# Interface edits in a minibinder against GreA

The target is transcription elongation factor GreA from Sphingobacteriaceae.

Target sequence: MVKDQIVIGSKEYQLLEKHLKASNMSKFNNEKLEKELKNAKVVEASELPAKAIVLNSKVEIEETVSGRKFNFQVVLPNEANIKESKISLYTPMGAAVLGYMEGSFVEWEMPNGVQKFKINKVEQPEA

Starting binder sequence: SEKEKRKEQFRKTKEKIYEQLKKLKKLLKEKGISKEELEKKLDDVENNVEQLKWMVDDKKEEKDFEELLEIFEEVKKEVENQ

Predicted complex (target, then binder):
């Protein structure tokens, strides 16, 4: 049971659900995303909490073991630009953080194993 | 050590991506492969490229990643132009 419920917009929910069905993610990531979507609170864009990660949010995360920090913006696939740190919601990191709130922790399986990240800062796009 | 394990995984992931790009380049020259199938394979490569970016931790790895990224972007444009 996911203790912290993610809160996402209906558009983001549908995109992640489609990704879950079509993806060949690791077993860990697939099961995690499936559980999160099952328990998700789906709301209209106007009702999203201010510190929740939504599409086009700018996010800073910190890998808890190493202290390494990563800054990126979560975007639609057609807007992705790895060089500019605009990552698609369909990538492992993008899918992992969507719907989480500032101050939360998220686990996600990377090529070097399951990693735990703290969501340090979230800047939602201007309404 | 964790640092040595991360460096080895970076190298292995980089090699895997180059192998995927080589296969994709071959498929682009073959007949009978749909654009949709090419795009699915490209998505797999892109996910691996993204993961490799998150593993970069030193200046050599940064250079290796940037070189790989340029090749990836060329292949991506070629797939999109099919």
């Amino acid at each position: 049971m996911v203790k912290d419920q993610i809160v996402i917009g209906s558009k983001e929910y549908q995109l992640l659900e489609k990704h879950l069905k079509a993806s060949n993610m690791s077993k860990f990531n697939n099961e995690k995303l499936e559980k999160e979507l099952k328990n998700a609170k789906v709301v209209e864009a106007s009702e999203l909490p201010a510190k929740a990660i939504v599409l086009n949010s700018k996010v800073e995360i910190e890998e808890t073991v190493s202290g390494r920090k990563f800054n990126f913006q979560v975007v639609l696939p057609n807007e992705a630009n790895i060089k500019e740190s605009k990552i698609s919601l369909y990538t492992p990191m993008g899918a992992a953080v969507l719907g989480y709130m500032e101050g939360s922790f998220v686990e996600w399986e990377m090529p070097n194993g399951v990693q735990k990240f703290k969501i340090n800062k979230v800047e939602q796009p201007e309404a | 050590s964790e640092k040595e394990k991360r460096k080895e995984q970076f190298r292995k992931t980089k090699e895997k991506i180059y192998e995927q790009l080589k296969k994709l380049k071959k498929l682009l020259k073959e007949k009978g492969i749909s654009k949709e199938e090419l795009e699915k394979k490209l998505d797999d490569v892109e996910n691996n490229v993204e993961q490799l970016k998150w593993m970069v931790d030193d200046k050599k790895e940064e250079k290796d990643f940037e070189e790989l990224l340029e090749i990836f972007e060329e292949v991506k444009k070629e797939v999109e132009n099919q």

All structures and effects on binding are computed estimates, and none has been tested experimentally.

## 1. Glu50Asn

The binder is altered by Glu50Asn, and its predicted grip stays about as it was. The shorter side chain, on helix 2, trades packing against target Ile87 and Thr91 for contact with Ile82, apparently an even exchange. The starting sequence remains the working design.

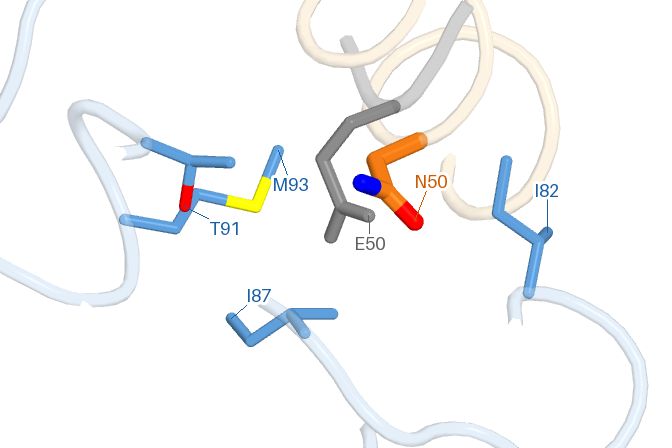
Glu50Asn (old side chain gray, new orange) with target Ile82, Ile87, Thr91 and Met93 (blue). These views use one predicted model apiece and draw its polar contacts as dashes; some don't hold up in repeat predictions, and the text doesn't count them.

## 2. Asp43Tyr

With Asp43Tyr, the modeled association is on par with the working design. Aspartate makes no lasting contact, whereas tyrosine hydrogen-bonds to the backbone of target Tyr90. The added bond brings no evident benefit, and the edit is dropped.

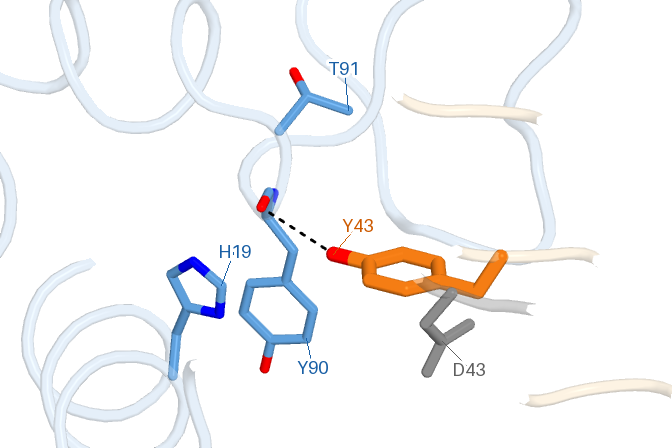
Asp43Tyr with target His19, Tyr90 and Thr91.

## 3. Gln51Tyr

After Gln51Tyr, the binder is expected to bind much as before. The ring keeps glutamine's contact with target Pro111 and exchanges Pro92 for Met110, while binder Trp54 shifts from target Ile87 to Ile61. The edit is not kept.

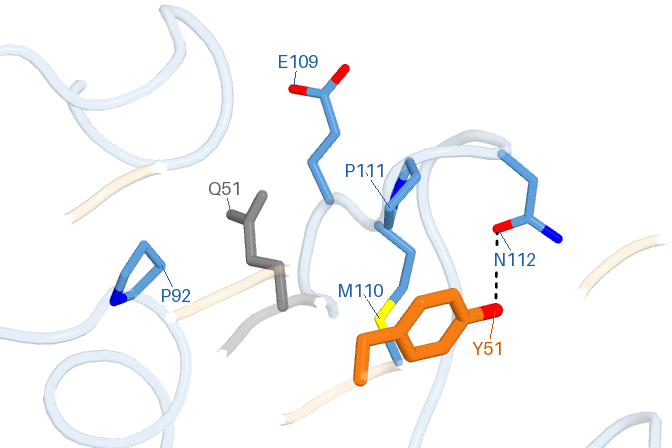
Gln51Tyr with target Pro92, Met110 and Pro111.

## 4. Glu50Ala/Trp54Phe

The model suggests that Glu50Ala/Trp54Phe raises affinity. Alanine only grazes target Ile87 and Thr91, where glutamate packed. Phenylalanine retains target Phe70, Phe72, Met93 and the backbone hydrogen bond to Arg68, but gives up Ile87 and Met110. Smaller side chains may seat the helix more comfortably, though neither edit is tested alone. This becomes the working design.

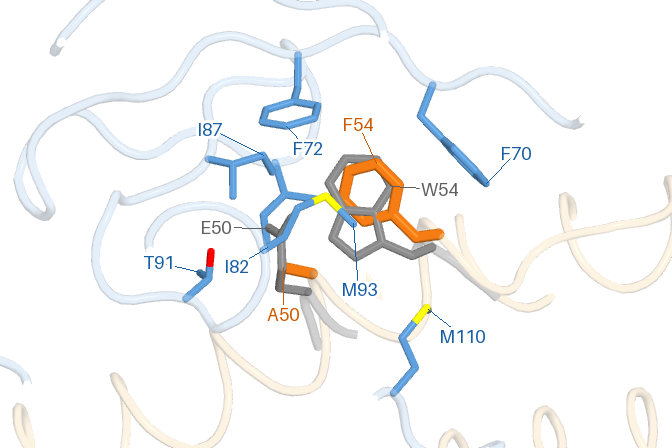
Glu50Ala/Trp54Phe with target Phe70, Phe72, Ile87, Thr91 and Met93.

## 5. Ile17Val/Asp43Tyr/Asp44Gln/Asn48Asp

According to the prediction, the Ile17Val/Asp43Tyr/Asp44Gln/Asn48Asp variant binds better than the working design. Binder Tyr43 now brushes target Pro77 and Asn78, position 44 loses a faint contact with target Asn24, and positions 17 and 48 have no steady partner before or after. These contacts do not explain the gain. All four edits are carried forward.

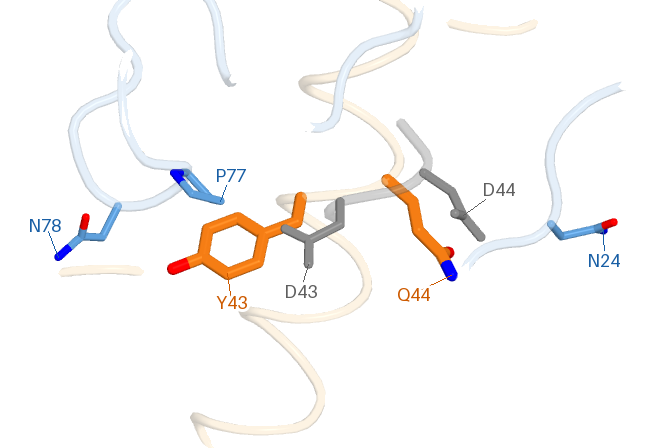
Asp43Tyr/Asp44Gln with target Asn24, Pro77 and Asn78.

## 6. Glu46Arg/Ala50His

Altering the binder by Glu46Arg/Ala50His greatly loosens its predicted grip. Both original residues lie against target Ile82, and alanine also meets Ile87. The variant cannot be placed reliably, so charge reversal and crowding are only possible causes. Both edits are discarded.

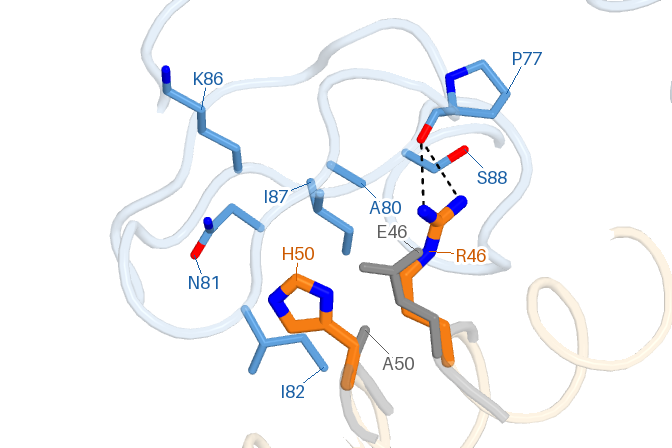
Glu46Arg/Ala50His with target Ile82, Lys86, Ile87 and Ser88.

## 7. Gln9Asn/Gln51Tyr

For the binder carrying Gln9Asn/Gln51Tyr, the computed association is favored over the working design. The binder shifts, and position 51 moves from target Pro92 and Met93 to the Met110–Pro111–Asn112 loop, plausibly a good surface for a flat ring. On helix 1, Asn9 keeps target Asn112 but leaves Pro111, which binder Thr13 now meets. Tyrosine alone is neutral in design 3, so any benefit from it may depend on Asn9 or the intervening edits. Both edits are kept.

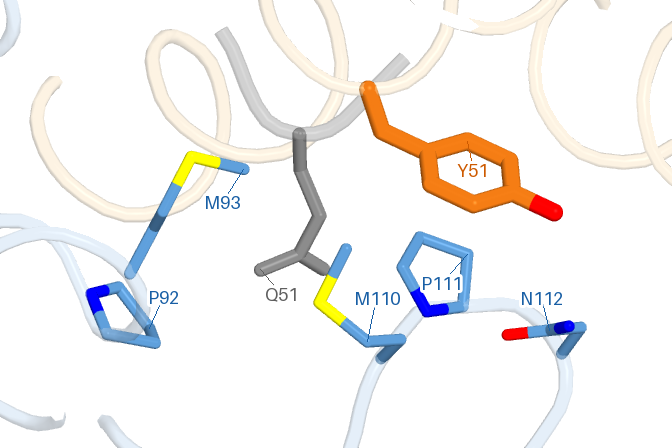
Gln51Tyr with target Pro92, Met93, Met110, Pro111 and Asn112.

## 8. Asn47Arg/Phe54Ile

After Asn47Arg/Phe54Ile, the binder is expected to bind far more loosely. Arginine loses asparagine's hydrogen bond to the target Met93 backbone and its packing against Thr91. Isoleucine gains target Met110 but loses Asn71 and Phe72, suggesting that a branched chain covers this aromatic patch less well than a ring. Either edit could be responsible, and neither is kept.

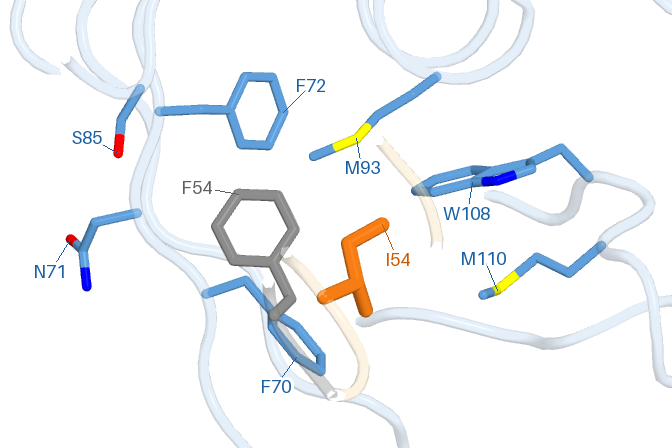
Phe54Ile with target Phe70, Asn71, Phe72, Met93 and Met110.

## 9. Asn9Tyr/Lys41Phe/Tyr43Leu/Lys53Arg

The model suggests that Asn9Tyr/Lys41Phe/Tyr43Leu/Lys53Arg leaves affinity much lower. Arginine keeps the hydrogen bond to target Ser85 but loses those to the Ile82 and Lys83 backbones, which may suit lysine's compact amine better. Binder Leu43 loses target Pro77, binder Tyr9 adds target Pro111, and binder Phe41 finds no steady partner. The lost bonds are a plausible but unisolated cause. The working design stands.

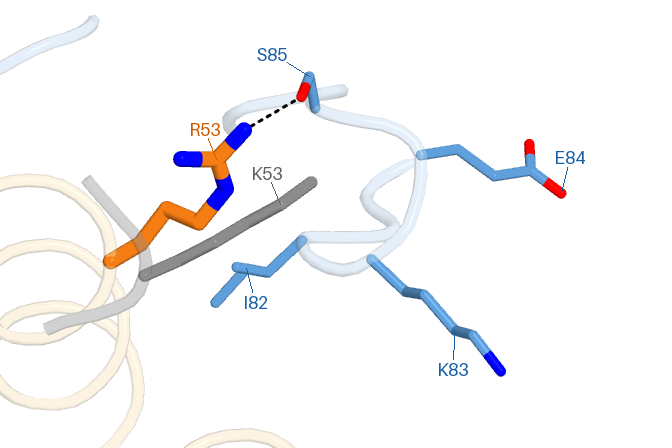
Lys53Arg with target Ile82, Lys83, Glu84 and Ser85.

## 10. Tyr43Phe/Asn47Asp

The Tyr43Phe/Asn47Asp variant is predicted to bind worse than the working design. Position 43 still meets target Pro77 and Tyr90, and position 47 keeps target Thr91, Pro92 and the Met93 backbone bond, so the contacts offer no explanation. Partly burying a charge or removing the hydroxyl may carry a cost. The edits are dropped.

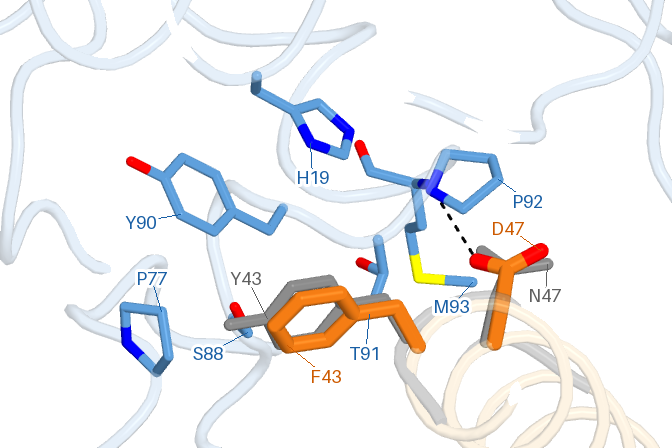
Tyr43Phe/Asn47Asp with target Pro77, Tyr90, Thr91, Pro92 and Met93.

## 11. Glu46Gly/Ala50Met

The binder is altered by Glu46Gly/Ala50Met, and its modeled grip loosens sharply. Glycine gives up most of glutamate's packing against target Ile82 and Thr91 and may destabilize the helix. Methionine packs against target Ile82 and Ile87, which alanine only skims, but might wedge the surfaces apart, since binder positions 40, 43 and 47 also lose contacts. Neither edit is retained.

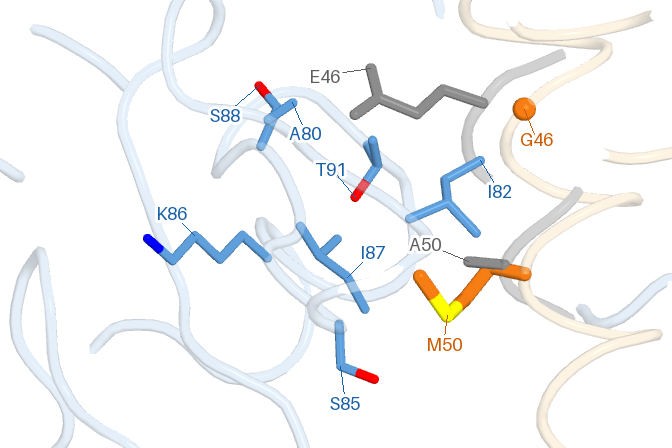
Glu46Gly/Ala50Met with target Ile82, Ile87 and Thr91.

## 12. Arg6Pro/Glu46Met/Glu73Arg/Lys76His

With Arg6Pro/Glu46Met/Glu73Arg/Lys76His, the predicted association is strongly disfavored relative to the working design. Proline removes a like charge near target Arg68 but may distort helix 1. Methionine keeps glutamate's packing and adds target Ala80. On helix 3, Arg73 brings a positive charge beside target Lys83, and His76 loses lysine's hydrogen bond to the target Ala80 backbone. Several penalties may combine, and the set is discarded.

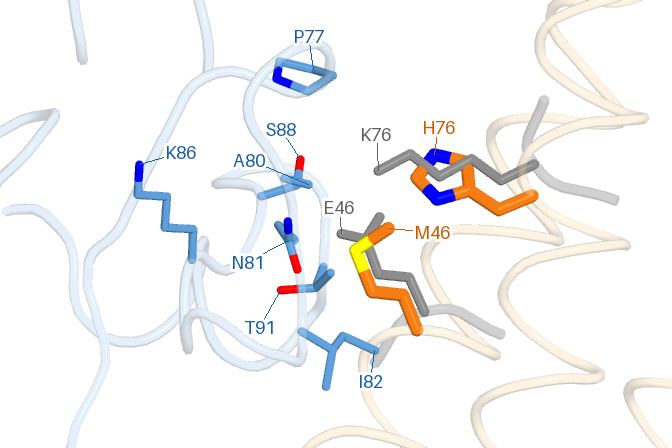
Glu46Met/Lys76His with target Ala80, Ile82 and Thr91.

## 13. Glu46Tyr/Tyr51His/Lys53Arg/Val56Gln

After Glu46Tyr/Tyr51His/Lys53Arg/Val56Gln, much weaker binding is expected. The replaced residues supply packing against target Ile82, Thr91 and the Pro111 loop, hydrogen bonds to the Ile82 loop, and a light touch on Arg68. No dependable arrangement of the complex emerges, so the loss cannot be traced to one edit. The working design is unchanged.

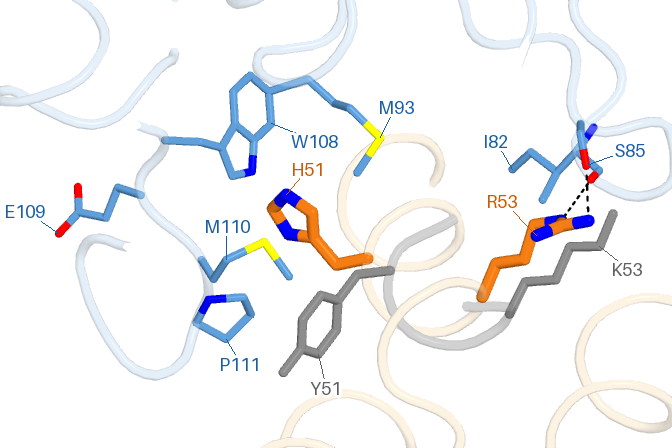
Tyr51His/Lys53Arg with target Ile82, Ser85, Met110 and Pro111.

## 14. Tyr51Ser/Lys53Arg/Phe54Leu/Phe72Gln

The model suggests that Tyr51Ser/Lys53Arg/Phe54Leu/Phe72Gln leaves affinity far lower. Along with its hydrogen-bonding lysine, the binder loses rings that cover the target's Pro111 loop, Phe70 patch and Ile82. Reduced nonpolar packing probably contributes, but the variant's placement is too uncertain to show new contacts. The edits are set aside.

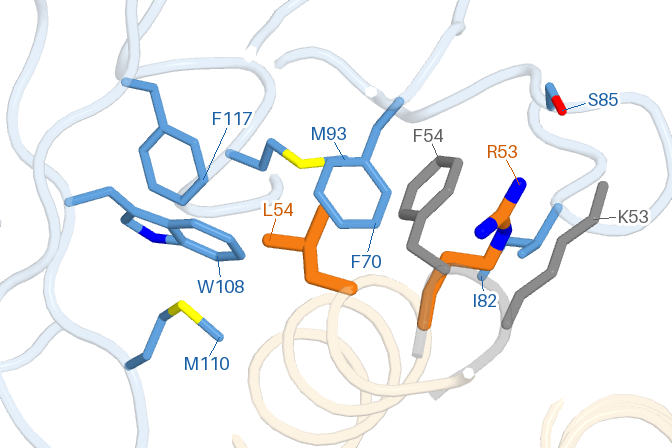
Lys53Arg/Phe54Leu with target Phe70, Ile82, Ser85 and Met93.

## 15. Asn47Ile/Phe72Tyr

According to the prediction, the Asn47Ile/Phe72Tyr variant binds worse than the working design. Either ring at binder position 72 rests against target Ile82. Isoleucine keeps target Pro92 but loses Thr91 and, lacking a polar side chain, the Met93 backbone bond. Position 47 is thus the likelier cause, and neither edit is kept.

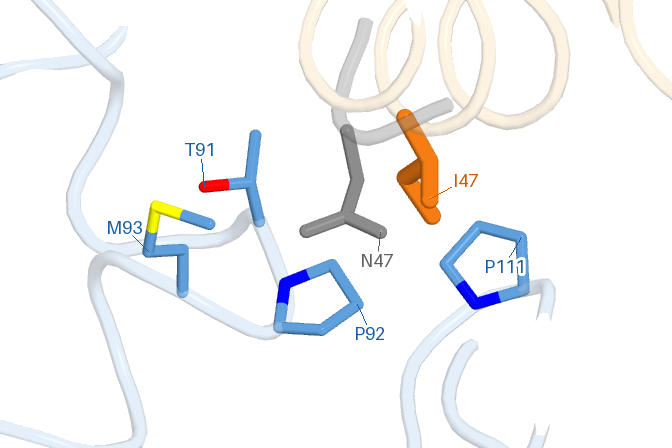
Asn47Ile with target Thr91, Pro92 and Met93.

## 16. Lys40Leu

Altering the binder by Lys40Leu tightens its predicted grip. Both side chains contact Ala22 on a target helix, but uncharged leucine may better suit that methyl group. Binder Tyr43 also gains packing against target His19, and binder Glu46 a hydrogen bond to the target Ser88 backbone. The edit joins the working design.

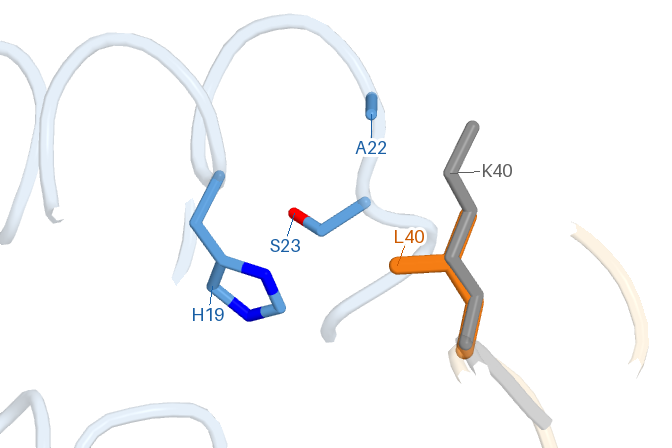
Lys40Leu with target His19, Ala22 and Ser23.

## 17. Leu40Met/Tyr51Glu

For the binder carrying Leu40Met/Tyr51Glu, the computed association is strongly disfavored relative to the working design. The binder shifts, and methionine loses hold of target Ala22. Glutamate keeps target Pro111 and gains Pro92 but loses Phe70, Met110 and Asn112, a largely nonpolar surface that probably suits a carboxylate poorly. The two effects cannot be separated, and both edits are dropped.

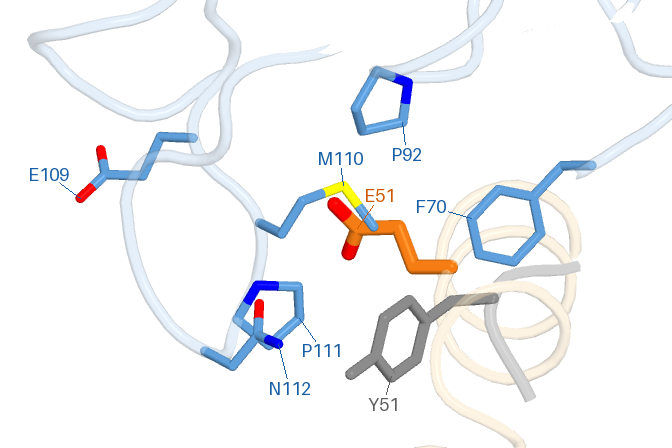
Tyr51Glu with target Phe70, Pro92, Met110, Pro111 and Asn112.

## The final design and what the predictions favor

Design 16 is the best overall and is predicted to bind far better than the start. It carries Gln9Asn/Ile17Val/Lys40Leu/Asp43Tyr/Asp44Gln/Asn48Asp/Glu50Ala/Gln51Tyr/Trp54Phe.

Final binder sequence: SEKEKRKENFRKTKEKVYEQLKKLKKLLKEKGISKEELELKLYQVENDVAYLKFMVDDKKEEKDFEELLEIFEEVKKEVENQ

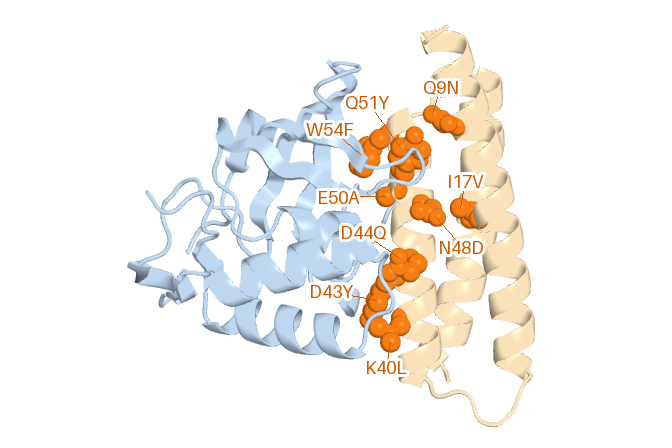
The final complex, with the target pale blue, the binder pale orange and side chains that differ from the start as orange spheres.

The predictions favor an interface carried by binder helix 2. Its nonpolar contacts come from leucine at 40 against target Ala22, tyrosine at 43 against target His19, Pro77 and Tyr90, tyrosine at 51 over the target Pro111 loop, and phenylalanine at 54 against target Phe70, Phe72 and Met93. Alanine is favored at 50.

The favored polar side chains bond to the target's backbone: binder Glu46 to target Ser88, Asn47 to target Met93, Lys53 to target Ile82 and Lys83, and Lys76, from helix 3, to target Ala80. Binder Asp57, never edited, adds a salt bridge to target Arg68.

The predictions disfavor designs that replace those backbone-bonding residues, put histidine or methionine at 50, or exchange the rings at 43, 51 and 54 for nonaromatic side chains. Only Lys40Leu improves the design as a single edit, so the other preferences are inferred from combinations.